Client: What chemical problem does this site on the flagellar protein FliJ, from a Syntrophomonadaceae bacterium, pose?

Consultant: It is a helical surface where leucines and valines lie among charged and polar side chains. A binder has to cover the greasy parts while accommodating neighbours that prefer water. Every structure and binding effect we discuss is a computational prediction, not a measurement.

Client: Here is the target: MNRFKFRLQTPYDLASWREKQAKQELREKQMVYDREEECLNEKLAGMRSLIDEERSLQGKNVSIDNMVMLKELQNLSKAVVQLQTEVVKQALTELEESRHELKEVSREKKSMEKLRERRYARYLYECQWREQSAIDEAAVTGFWRKHNGST

The starting binder, our first template, is a 65-residue minibinder: MSFEEKLKELRELAAEYLKERGDEEFRVLFEELFEALPKLEKTDPEAADKFLESVLDEFKESLKR

Predicted structure:
């Protein structure tokens, strides 16, 4: 019983290690995505504030220099939002890839677990078969020794 | 030009722009660009370079005024 060796133990250990690494990577990618999404929301709020400022100035006598500056701020804020949107899209793509990878390595690990379980069950059955065969052979051999060797 | 050399050029242009305008809101927005560009460069270098070039061109035009 204590002599069971699973010949695929090293691939099993590798599959377990891969699952652990994939879980860690997923947590890291989730954290990055959450942080970048929050960052985007902050930048959107800033841009909305600039739009609200422009609306509050409608119908008022405001210098041309102030309106040009406000428009330049809006344009720069828009560029910042566009850039952060791409950062978020990339983080989401990487998060989805990490989710897919975890699903694949988990399936591989489960396949190895089931294979190990089947081979261990077969090993136990074979041990019982060998034990029973040895018992039957010893009984037959002992019977022959009793009847043939005692003389 | 490398991405880092273009980023350095943008920092120099931003400093010159802020000297002429001295506006805190512009400074904050420039800082947000400088924070985000390296993040995108790590995951999509071509997109980051494209954005950086576009912003550089825009500010070179703005400074001509």
């Amino acid at each position: 019983m204590n002599r069971f060796k699973f010949r695929l133990q090293t691939p099993y250990d590798l599959a377990s290690w891969r699952e652990k690494q994939a879980k860690q990577e997923l947590r890291e990618k989730q954290m990055v995505y959450d942080r970048e999404e929050e960052c985007l929301n902050e930048k959107l709020a800033g841009m909305r504030s600039l739009i609200d400022e422009e609306r509050s100035l409608q119908g008022k006598n405001v210098s041309i220099d102030n309106m040009v500056m406000l428009k330049e701020l809006q344009n720069l804020s828009k560029a910042v939002v566009q850039l952060q949107t791409e950062v978020v899209k990339q983080a989401l793509t990487e998060l989805e890839e990490s989710r897919h990878e975890l699903k694949e390595v988990s399936r591989e690990k489960k396949s190895m677990e089931k294979l190990r379980e089947r081979r261990y069950a077969r090993y136990l059955y074979e041990c019982q078969w060998r034990e029973q065969s040895a018992i039957d052979e010893a009984a037959v051999t002992g019977f022959w020794r009793k009847h043939n060797g005692s003389t | 030009m490398s991405f880092e050399e273009k980023l350095k050029e943008l920092r120099e242009l931003a400093a010159e722009y802020l000297k002429e305008r001295g506006d805190e809101e512009f400074r904050v927005l420039f800082e947000e660009l400088f924070e985000a560009l390296p993040k995108l460069e790590k995951t999509d270098p071509e997109a980051a370079d494209k954005f950086l070039e576009s912003v550089l061109d825009e500010f070179k035009e703005s400074l001509k005024r």

How do they meet?

Consultant: The binder's second helix runs along the target from Met69 to Gln90, with further contacts from its other helices and a loop. We compare each mutant with the template, meaning the best design so far.

Client: Is binding gained or reduced with R21P+L40F?

Consultant: Reduced, by prediction. In the template, loop residue Arg21 forms a salt bridge with the target's Glu72, and Leu40, in the second helix, rests against its Leu83 and Glu86. The mutant has no reliable pose. Proline cannot pair with an acid and phenylalanine may crowd the packing, but either could be responsible.

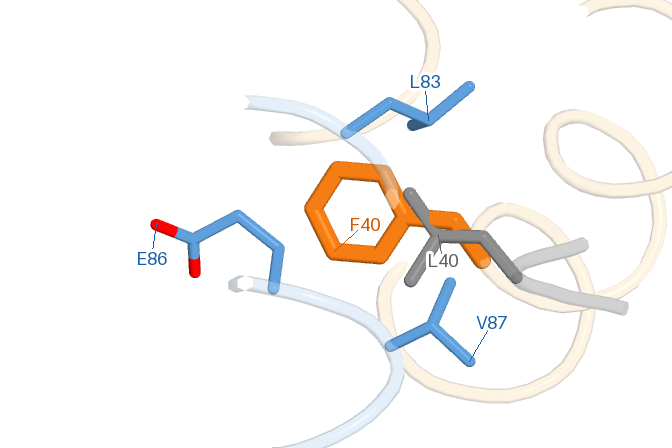
L40F beside the target's Leu83, Glu86 and Val87, with the old side chain gray, the new one orange and target residues blue. Here and below, any dashes link polar atoms that lie close in one sampled model; only those that persist from model to model count as bonds in the text.

Client: Should R21A+E32L be considered a downgrade?

Consultant: Yes, a large predicted downgrade, with no dependable placement. Alanine again removes the charge facing the target's Glu72. Leucine replaces a second-helix glutamate lying against the target's Lys43 and Val80, where an acid may suit the lysine. Their separate costs are unknown.

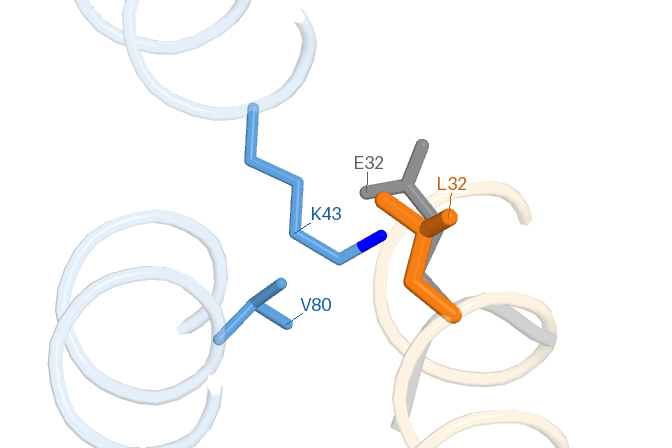
E32L, overlaid on the template's pose, with the target's Lys43 and Val80.

Client: Does F26D+L29W gain or lose affinity?

Consultant: It loses a great deal of predicted affinity, and its pose is uncertain. In the second helix, Phe26 covers the target's Met69, Glu72 and Leu73, while Leu29 meets its Leu76 and Ser77. Aspartate would bring negative charge to a greasy patch beside an acid, and tryptophan may be too bulky.

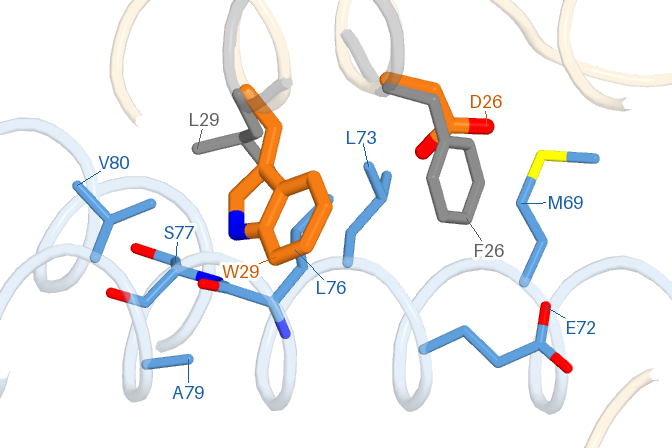
F26D+L29W, overlaid on the template's pose, with target residues including Met69, Glu72, Leu73 and Leu76.

Client: What happens to binding with L33G?

Consultant: It is predicted to fall, and no convincing pose emerges. Leu33 sits midway along the second helix, against the target's Leu76 and Val80. Glycine removes that hydrophobic cover and tends to loosen helices, so both packing and fold may suffer.

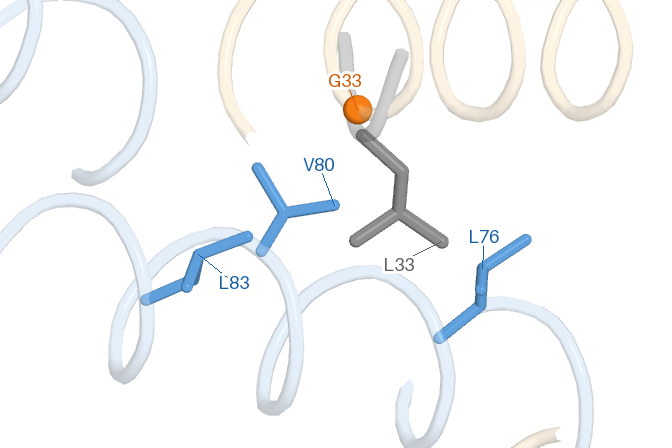
L33G, overlaid on the template's pose, with the target's Leu76, Val80 and Leu83.

Client: Would S62H count as a downgrade?

Consultant: Yes, a predicted downgrade. Ser62, in the third helix, only grazes the target's Glu72, yet the histidine mutant cannot be placed with confidence. So faint a contact does not explain the result.

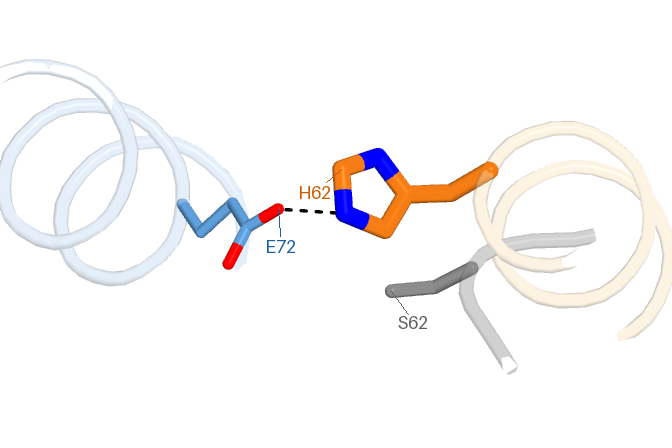
S62H near the target's Glu72.

Client: Explain whether D23E+L33Y gains or loses affinity.

Consultant: It loses heavily in the prediction, with no trustworthy pose. Loop residue Asp23 hardly reaches the target's Met69, and glutamate keeps its charge. I suspect the tyrosine more, since it puts a broad ring and a hydroxyl where Leu33 meets the target's Leu76 and Val80, but that is an inference.

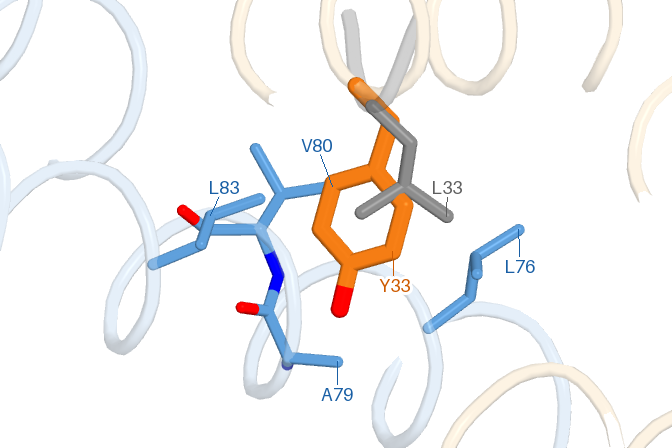
L33Y, overlaid on the template's pose, with the target's Leu76, Ala79, Val80 and Leu83.

Client: Is binding gained or reduced with L29F+L40Y?

Consultant: Sharply reduced, the prediction says, and the arrangement is unresolved. Aromatic rings replace the leucine on the target's Leu76 and Ser77 and the one on its Leu83 and Glu86. Rigid rings may fit poorly at either spot.

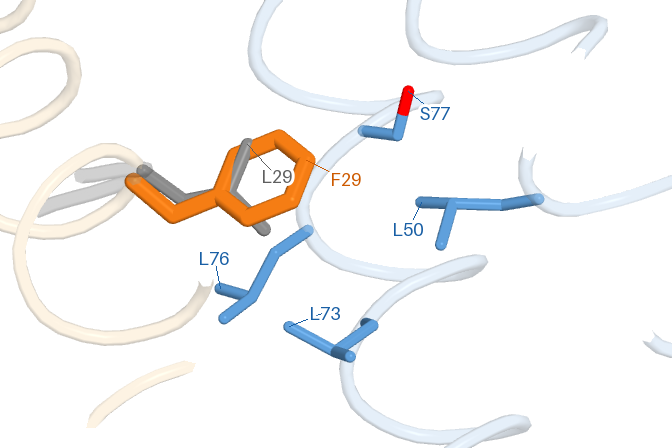
L29F with the target's Leu50, Leu73, Leu76 and Ser77.

Client: Should we regard E32V+R65E as a downgrade?

Consultant: Yes, a large one as modelled, without a credible pose. Valine removes the acid beside the target's Lys43 and Val80 and is less suited to a helix. The binder's terminal Arg65 only brushes the target's Glu72, though reversing its charge might add repulsion.

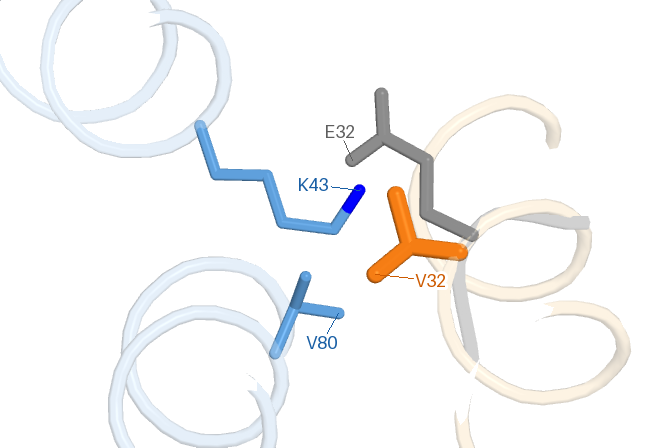
E32V, overlaid on the template's pose, with the target's Lys43 and Val80.

Client: Does T43S+S62M gain or lose affinity?

Consultant: It gains predicted affinity and becomes the template. At the end of the second helix, serine keeps threonine's contact with the target's Gln90. Met62 packs against the target's Glu72, which Ser62 scarcely reached, and the binder's Tyr17 now packs there too. A long, flexible side chain may cover the glutamate's carbon stem, though the credit belongs to the pair.

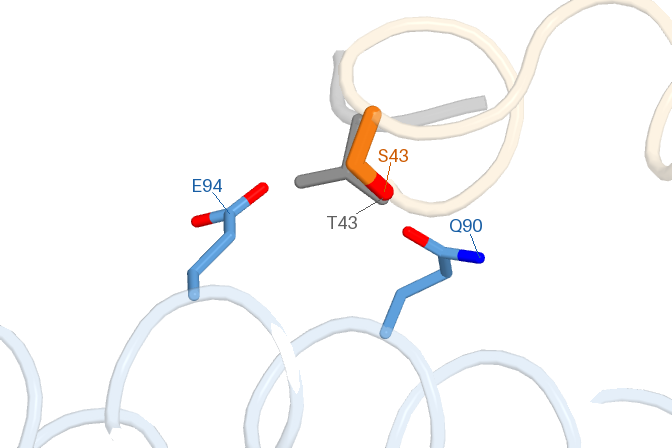
T43S with the target's Gln90 and Glu94.

Client: How does binding respond to L33H+K39Q?

Consultant: It is predicted to drop steeply, and the pose becomes unreliable. Histidine puts a polar ring where Leu33 meets the target's Val80. Further along that helix, Lys39 lies on the target's Val87 and forms a salt bridge with its Glu36, which neutral glutamine cannot do. Both changes plausibly hurt.

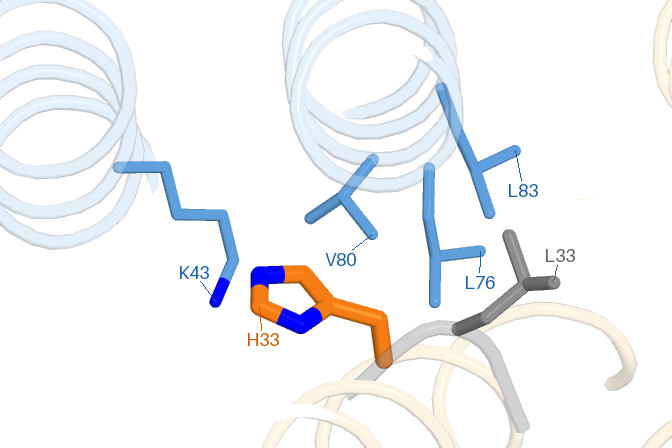
L33H, overlaid on the template's pose, with the target's Lys43, Leu76, Val80 and Leu83.

Client: We would like to know whether A36L is a downgrade.

Consultant: No, a large predicted upgrade, and it is the new template. The binder's Ala36, in the second helix, touches the target's Leu83. Leucine keeps that contact and extends to Gln84, probably filling space that alanine leaves empty. This time a single replacement earns the credit.

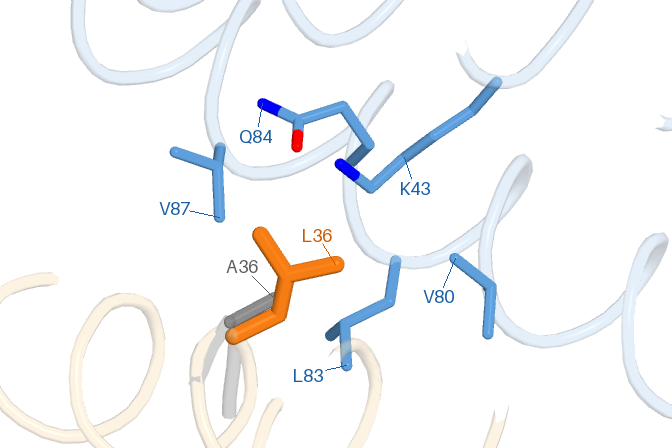
A36L with the target's Lys43, Val80, Leu83, Gln84 and Val87.

Client: Does L36I+M62V gain or lose affinity?

Consultant: It loses substantially, by prediction. Ile36 still meets the target's Leu83 and Gln84 and adds Lys43, while the binder's Glu32 loses that lysine and its Leu33 picks up the target's Leu76. Val62 only skims the target's Glu72, where methionine packs. Shorter reach may matter, as may the branching of both new residues next to the backbone, which suits helices less well.

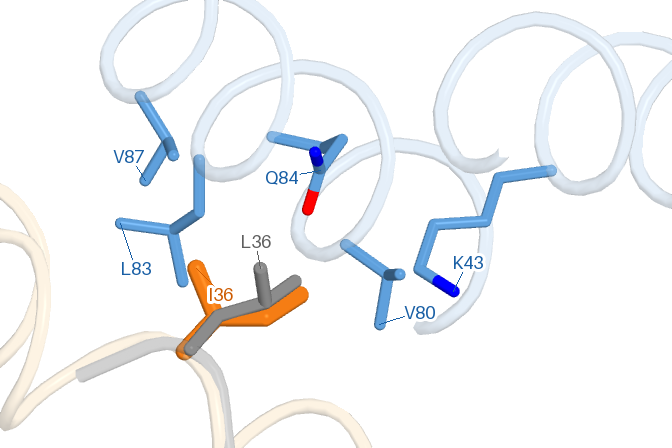
L36I with the target's Lys43, Val80, Leu83, Gln84 and Val87.

Client: Is binding gained or reduced with R65N?

Consultant: Neither; predicted binding is essentially unchanged, so the template stays. Neither arginine nor asparagine at the binder's tail holds a lasting contact with the target, which probably explains the indifference.

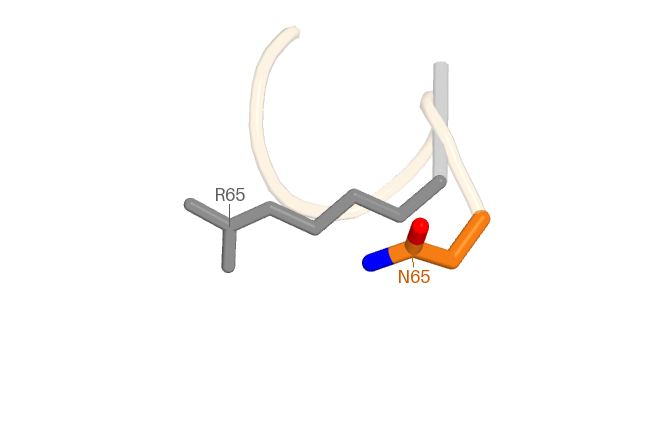
R65N, with no target residue near enough to draw.

Client: Should E25R+E58M be considered a downgrade?

Consultant: No, a predicted upgrade, which becomes the template. Early in the second helix, Arg25 keeps glutamate's contact with the target's Leu73, reaches its Leu50 and forms a salt bridge with its Glu53. In the third helix, Glu58 just grazes the target's Asn75, whereas Met58 lies against Asn75 and Leu76. Charge pairing and added hydrophobic cover may both contribute.

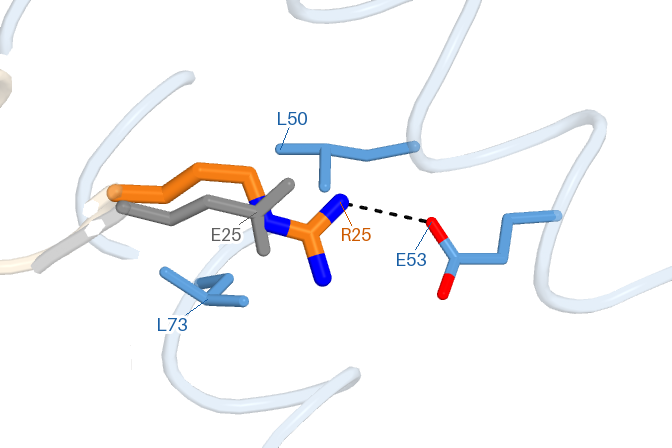
E25R with the target's Leu50, Glu53 and Leu73.

Client: Explain whether D23E+E32D gains or loses affinity.

Consultant: Neither; predicted affinity is about conserved, and we keep the template. Glu23 extends the loop's contact from the target's Met69 to Leu73, Asp32 stays on its Lys43 and Val80, and the binder's Arg25 loses the target's Leu50. Both replacements keep their charge and seem tolerated, although opposing effects could cancel.

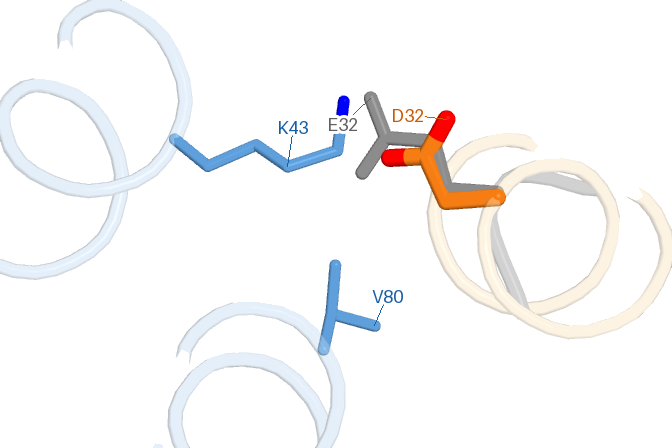
E32D, overlaid with the original glutamate, beside the target's Lys43 and Val80.

Client: Is binding gained or reduced with L29Y+L36Y?

Consultant: Greatly reduced, as modelled. Tyr29 keeps the target's Leu76 and Ser77 and adds Leu50, Leu73 and Val80. Tyr36 keeps Leu83 but trades Gln84 and Val87 for Lys43. The binder's Arg21 gains the target's Met69 and a salt bridge with its Asp65, while Arg25 loses the target's Leu50. The rings may disturb the fit between helices; touching more residues need not mean fitting better.

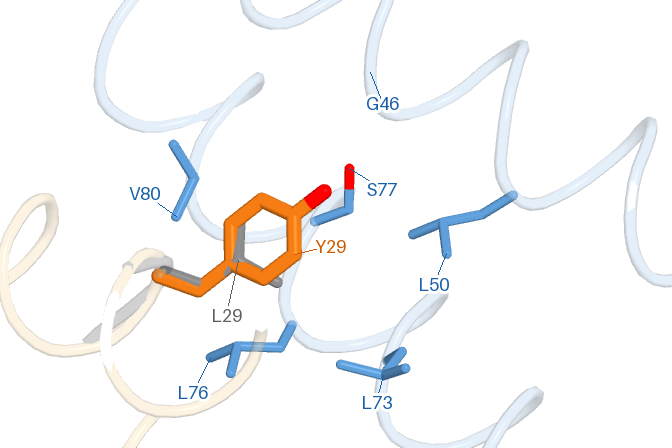
L29Y with the target's Gly46, Leu50, Leu73, Leu76, Ser77 and Val80.

Client: Would F51K count as a downgrade?

Consultant: No, essentially a lateral move in the prediction, so it is not carried forward. Phe51, in the third helix, lies against the target's Gln82, Leu83 and Glu86. Lysine packs against Ala79 and Leu83 and hydrogen-bonds to Gln82. Its carbon chain and polar tip may together make up for the ring.

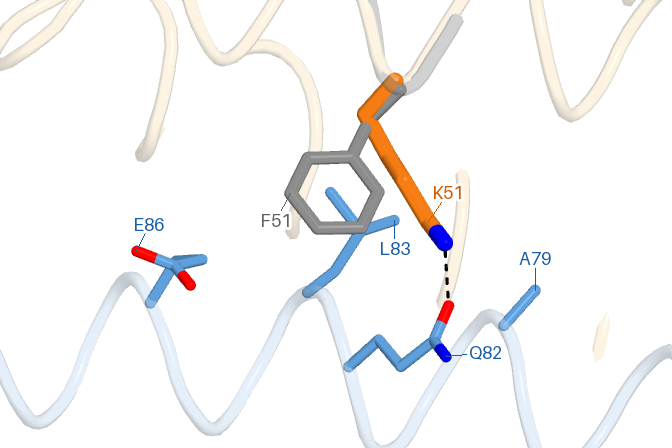
F51K with the target's Ala79, Gln82, Leu83 and Glu86.

Client: Which design comes out best overall?

Consultant: The one carrying E25R+A36L+T43S+E58M+S62M. It is predicted to bind far better than the start, with a confidently modelled interface.

Its sequence is: MSFEEKLKELRELAAEYLKERGDERFRVLFEELFELLPKLEKSDPEAADKFLESVLDMFKEMLKR

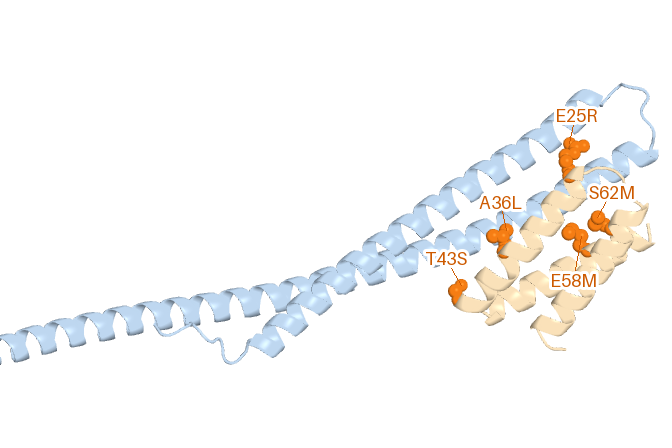
The final complex, with the target pale blue, the binder pale orange and side chains that differ from the start as orange spheres.

Client: What does this target want from a binder?

Consultant: The predictions favor a hydrophobic stripe over the target's Leu73, Leu76, Val80 and Leu83, supplied by the binder's Phe26, Leu29, Leu33, Leu36 and Leu40. The clearest single-replacement evidence is for leucine over alanine at 36 and over glycine at 33.

Around that stripe, they favor matched charges: binder Arg21, Arg25 and Lys39 facing target Glu72, Glu53 and Glu36, and an acid at binder position 32 near target Lys43. Methionines at binder positions 58 and 62 extend the packing. Most of this support comes from paired replacements, so it is less certain. Binder position 51 accepts phenylalanine or lysine, and 65 accepts arginine or asparagine.

They argue against glycine or charge within the stripe, rings in place of its leucines, histidine at 62, and removing the charges that complement the target.